Nanobody mutations at a mixed acidic and nonpolar site on SdhE

The site on FAD assembly factor SdhE is mostly helical and sets acidic side chains among leucine, methionine and proline. A binder must cover nonpolar surface while accommodating carboxylates that are costly to strip of water. All structures and binding outcomes here come from computation, and none has been measured.

Target: MSEELTLEERKVIYRARRGLKEIDVYFDPYVKNYYLTAPASEKALFAELVAQEDPDLLDWFMEVSEPPQVELKQLIQKLKHYVHG

Starting nanobody: QVQLVESGGSLVQPGGSLRLSCAASGRTDSIKTMGWFRQAPGKEREFVAAIMPRYGLTNYADSAKGRFTLSRDNTKNTVYLQMNSLKPDDTAVYYCAASSGLYLGGNEDKYDYWGQGTQVTVSS

Predicted complex (target, then binder):
């Protein structure tokens, strides 16, 4: 049985695939296992995260700089935890 | 707009070690990746290793894994290739290359800037 995805959810899932291994390693498991069942506030925050440019995302995931919002920082740490433990 | 200068190539005995340097100058803020290629006489130039200096992320060709180590000094815009356990097959001209893209692969077409090369010779 297929599940119905909203237009917004489909757009976010599509944009989450960057084609850059160093980012996709974090986005792919989250999209596969957690995004669709996350609270609405977290899903909105993930939508904001995938809207960012690849150089900014790479800086944040590699901890070269921090995102401007605490909530984005916390979400990034959560994504990293899902991959690294 | 970016100049790359390799140094450190020398004659060494098999089993020896050598450190190559590549110093970048000019508009280095546009550079995302620096890498090393090598060309032995009569052979095609081949990928050795690459690093994104901002992040310390690296990629090594199979021939380099376990023997060669990339590092960088971002205050000098310089990357280093530490080569250990050198073999005669490592004899080649080593070229530094740089890319403005987020790329760590071995496709030469992705590298925008090239140095003149430094000779490494491994011989008894």

Numbering is sequential along each chain, not by an antibody scheme. In the starting model, binder R54 forms a salt bridge with target D59, and binder Y55 hydrogen-bonds to D59 while lying against L58, M62 and V64. Binder L57, also in CDR2, meets target E22 and M62, and L102 in CDR3 covers target L20, D54 and L58. Every mutant is made in the binder, from the best design so far, and is dropped unless stated otherwise.

The R54G/L102G mutant is predicted to be a much weaker binder than the starting design. It has no reliable pose. Glycine removes both the salt bridge to target D59 and the cover over L20, D54 and L58, and either loss could be responsible.

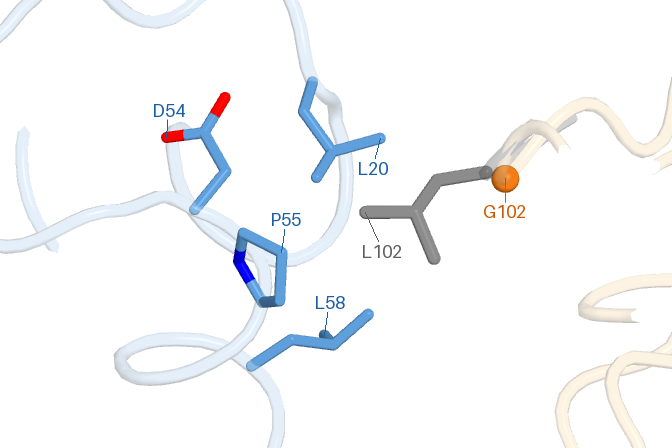
L102G overlaid on the earlier pose near target L20, D54, P55 and L58, with the old side chain gray, the new one orange and target residues blue. Only one of the repeated predictions is pictured each time, with dashes for its possible hydrogen bonds; a bond that most other predictions lack is treated as absent in the text.

The binder bearing Y55R/L104Y is expected to engage SdhE far less tightly. Its placement is uncertain. Arginine could pair with target D59 but probably cannot replace the ring against L58 and M62. The change at CDR3 position 104, which only grazed target E22, may also contribute.

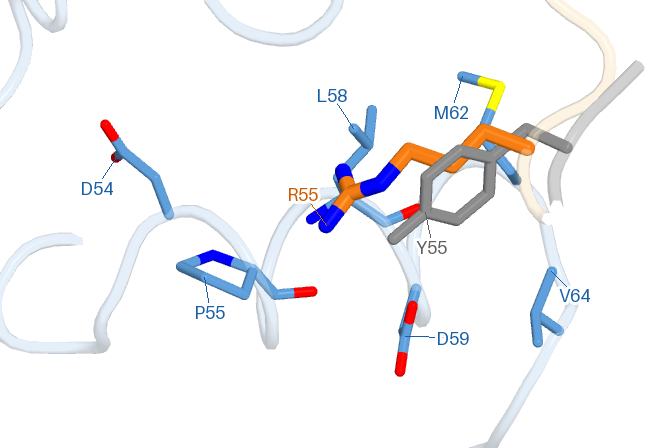
Y55R overlaid on the earlier pose near target L58, D59, M62 and V64.

Under L57V, the modelled interface becomes much weaker. No dependable pose emerges. Valine is a carbon shorter than leucine and may fill the space beside target E22 and M62 less well.

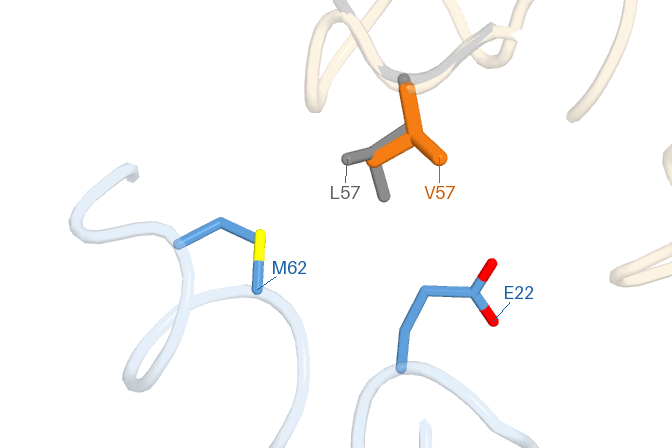
L57V overlaid on the earlier pose beside target E22 and M62.

In predicted binding, L102W/L104H is a large step backward. The complex cannot be modelled with confidence. Tryptophan may be too bulky for the leucine's place against target L20, D54 and L58, although its effect is not separated from that of histidine.

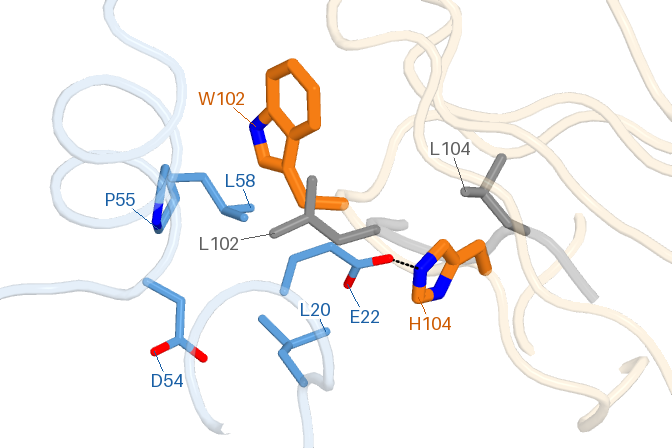
L102W/L104H with target L20, E22, D54, P55 and L58.

The R54V/Y55N mutant is computed to be a weaker binder. It too lacks a settled pose. Valine cannot form the salt bridge to target D59, and asparagine offers little of the surface that tyrosine laid against L58, M62 and V64.

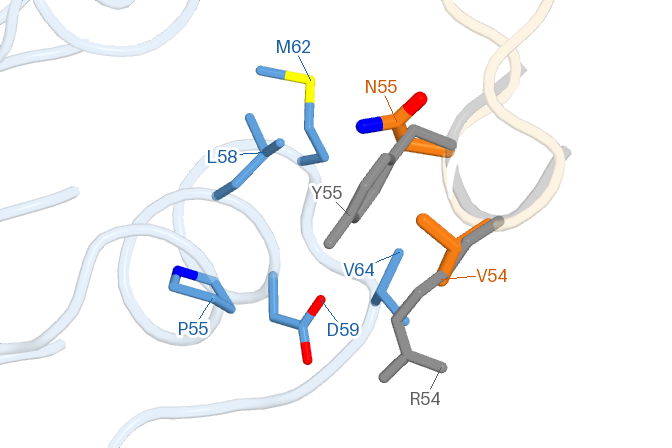
R54V/Y55N overlaid on the earlier pose near target L58, D59, M62 and V64.

The binder bearing Y55W/L57I is predicted to engage the target more tightly, and becomes the best design so far. Binder W55 keeps the hydrogen bond to target D59 and the packing on L58 and M62, and reaches P55 in place of V64. An indole suits such a spot, combining a broad nonpolar face with an NH donor. Binder I57 retains target E22 and M62, while L102 loses L20.

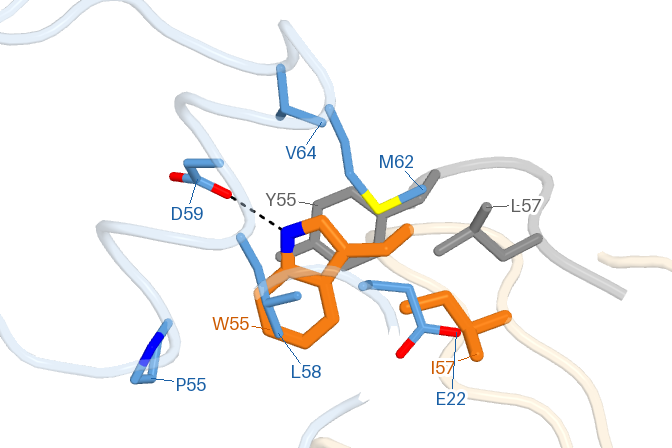
Y55W/L57I with target E22, P55, L58, D59, M62 and V64.

Under L102P, the interface is expected to become far weaker. The leucine rested on target D54 and P55, whereas the mutant has no trustworthy pose. Proline has less reach and restricts the backbone, so it may distort CDR3.

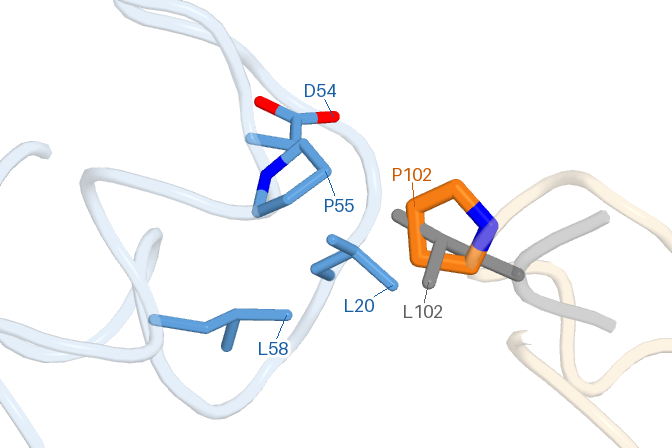
L102P with target L20, D54, P55 and L58.

In modelled binding, I57R/L102Q is a major setback. No clear binding arrangement remains. Polar groups replace the hydrocarbon against target E22 and M62 and against D54 and P55, which plausibly spoils packing at either spot.

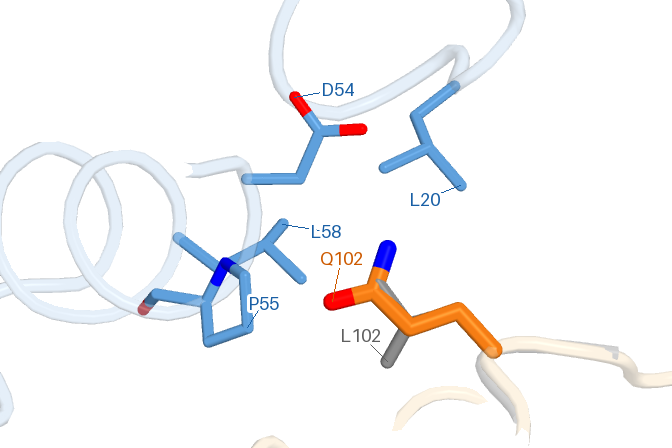
L102Q overlaid on the earlier pose near target L20, D54, P55 and L58.

The W55Y mutant is predicted to be a weaker binder than the best design so far. Tyrosine still hydrogen-bonds to target D59 and regains V64, but gives up P55. Because I57 stays, this isolates a benefit of tryptophan, perhaps from its larger ring reaching the proline.

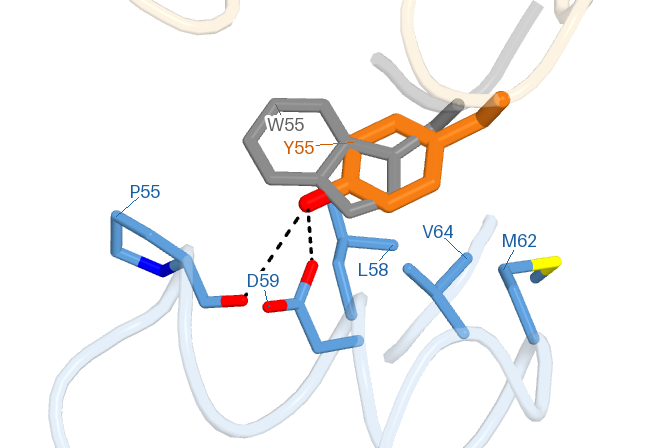
W55Y with target P55, L58, D59, M62 and V64.

The binder bearing I57T is computed to engage the target much less tightly. Its pose is unresolved. Threonine keeps the branching of isoleucine but is smaller and carries a hydroxyl, probably a poor match for target M62.

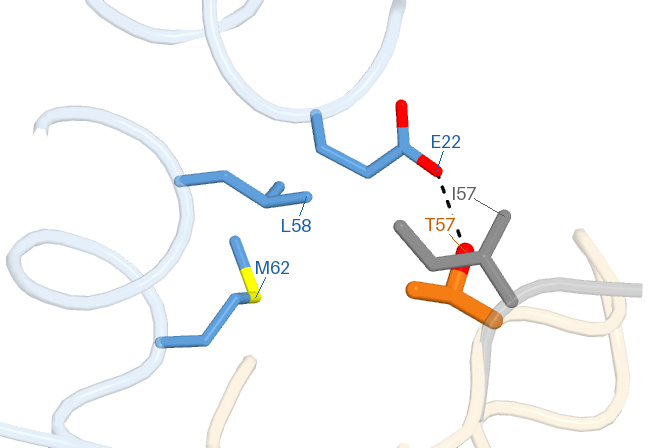
I57T with target E22, L58 and M62.

Under I57R alone, the predicted interface becomes much weaker. The model finds no convincing pose, even with binder L102 intact. Although target E22 offers an opposite charge, this position seems to need compact nonpolar packing against M62 more than an ion pair.

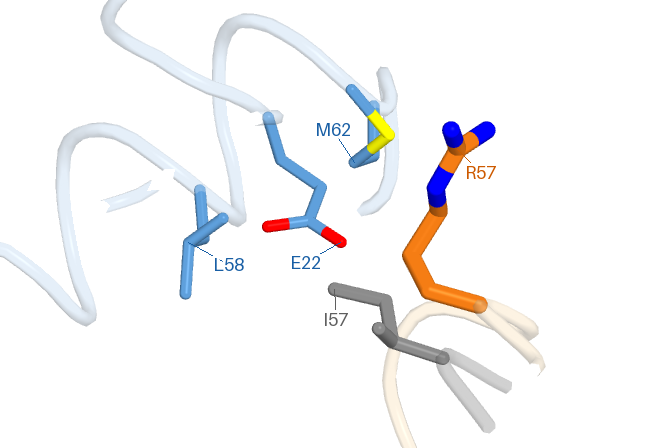
I57R with target E22, L58 and M62.

In expected binding, L102V is a step backward from the best design so far. Valine keeps target D54 and P55 and adds L20, while binder M52 gains contact with target L58. These added contacts do not explain the decline.

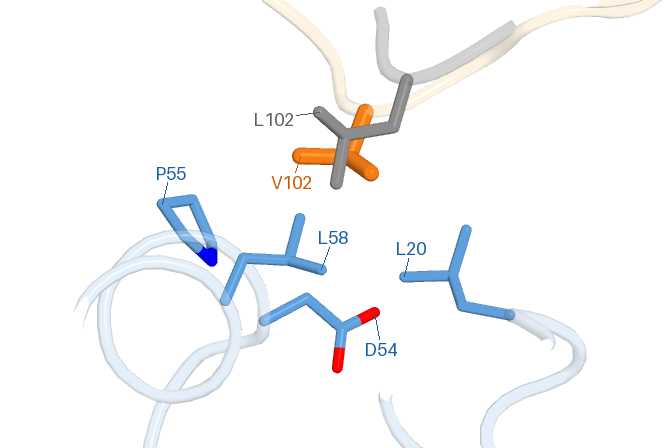
L102V with target L20, D54, P55 and L58.

The K32Y mutant is predicted to be a stronger binder, and is carried forward. This CDR1 position touches target P55 both before and after the change, and binder L102 recovers target L20. Aromatic rings pack well against proline, which may give tyrosine the advantage over a flexible lysine.

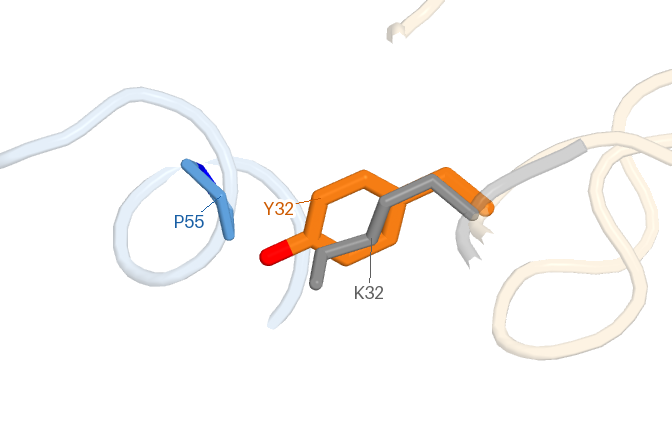
K32Y beside target P55.

The binder bearing Y32F is expected to engage the target far less tightly. It cannot be placed reliably, although only a hydroxyl is removed. A ring against target P55 therefore seems insufficient, but the contacts do not reveal what the hydroxyl contributes.

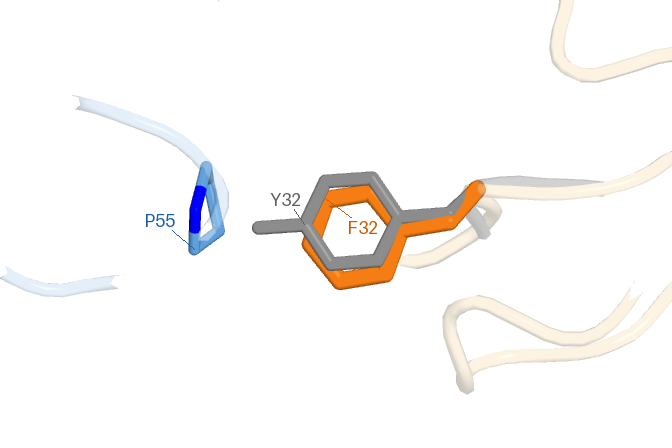
Y32F overlaid on the earlier pose beside target P55.

Under Y32D/L102I, the computed interface becomes much weaker. The pose is again doubtful. Aspartate removes the ring from target P55 and brings negative charge toward an acidic site, while isoleucine reshapes the side chain that covered L20, D54, P55 and L58. Either could be at fault.

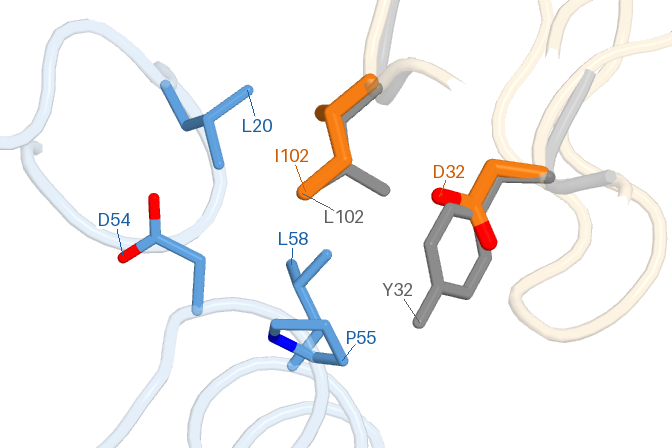
Y32D/L102I overlaid on the earlier pose near target L20, D54, P55 and L58.

In predicted binding, Y32W/I57N is a large loss. No credible pose is found. Asparagine puts a polar amide where isoleucine met target E22 and M62, echoing the threonine result, so tryptophan's fit against P55 cannot be judged separately.

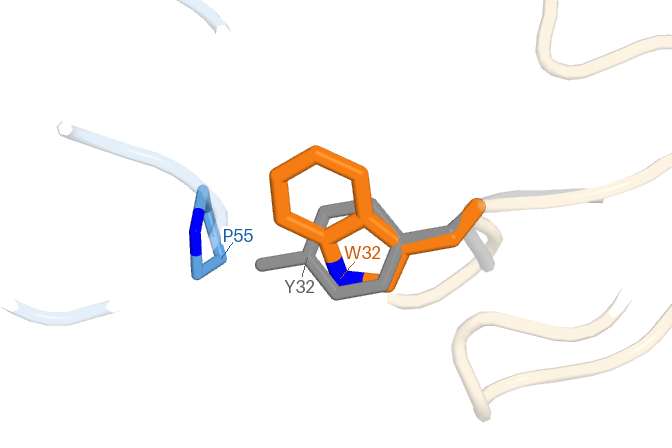
Y32W overlaid on the earlier pose beside target P55.

The L104K/K110E mutant is modelled as a stronger binder, and becomes the best design so far. Neither CDR3 position holds a persistent target contact before or after, and binder L102 loses target L20. The contacts leave the gain unexplained. Altered loop shape or charge distribution is possible, and neither mutation can be credited alone.

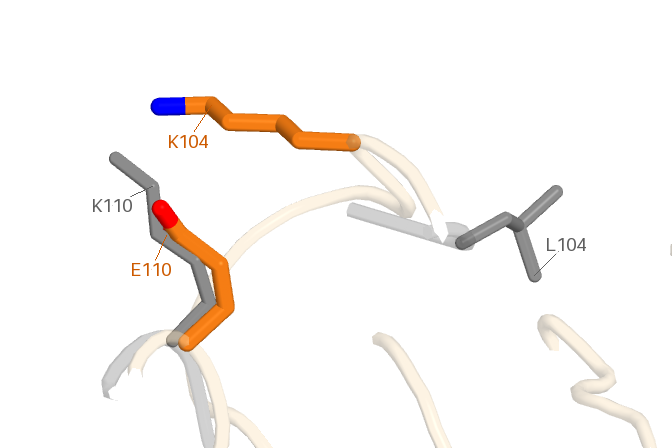
L104K/K110E with the old binder laid onto the new pose and no target residue close enough to draw.

The binder bearing I57V/Y103T is predicted to engage the target less tightly than the best design so far. Binder V57 still meets target E22 and M62, T103 loses the tyrosine's marginal contact with L20, and K104 gains a salt bridge to E22. That ion pair evidently does not offset the changes. A cost from valine would agree with L57V, but it is not isolated here.

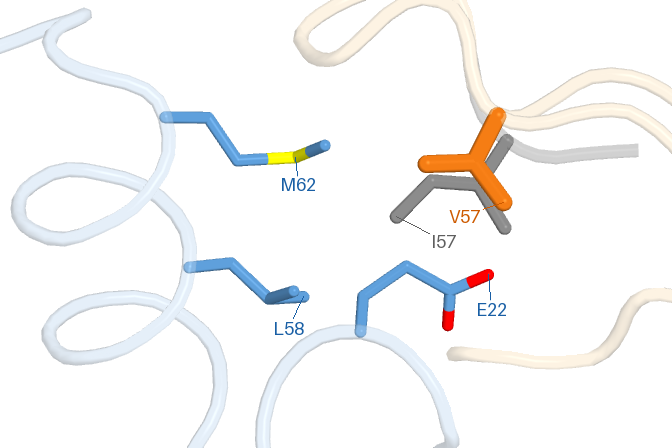
I57V with target E22, L58 and M62.

The best design overall carries K32Y/Y55W/L57I/L104K/K110E. It has a confidently modelled interface and is predicted to bind far better than the starting nanobody.

Final design: QVQLVESGGSLVQPGGSLRLSCAASGRTDSIYTMGWFRQAPGKEREFVAAIMPRWGITNYADSAKGRFTLSRDNTKNTVYLQMNSLKPDDTAVYYCAASSGLYKGGNEDEYDYWGQGTQVTVSS

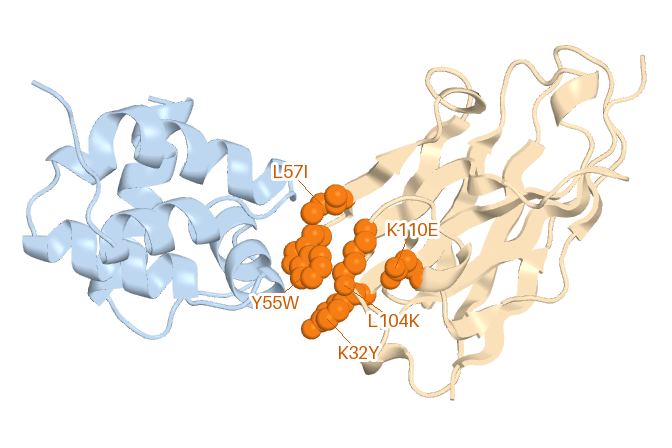
The whole final complex, with the target pale blue, the binder pale orange and side chains that differ from the start as orange spheres.

The predictions favor a binder that covers target P55, L58 and M62 while giving D59 polar partners. At binder position 55 they prefer tryptophan, which does both. Binder R54 supplies the salt bridge to D59, though it was only ever replaced alongside another residue. Position 57 favors a nonpolar side chain the size of isoleucine or leucine against target E22 and M62. Position 102 favors leucine over target D54, P55 and L58, and position 32 favors tyrosine against P55. The K104/E110 pair is preferred for reasons that remain unclear.

The predictions argue against smaller, polar or charged residues at binder position 57, proline or valine at 102, and phenylalanine at 32. Despite the site's acidity, they give no support for trading nonpolar packing for added positive charge.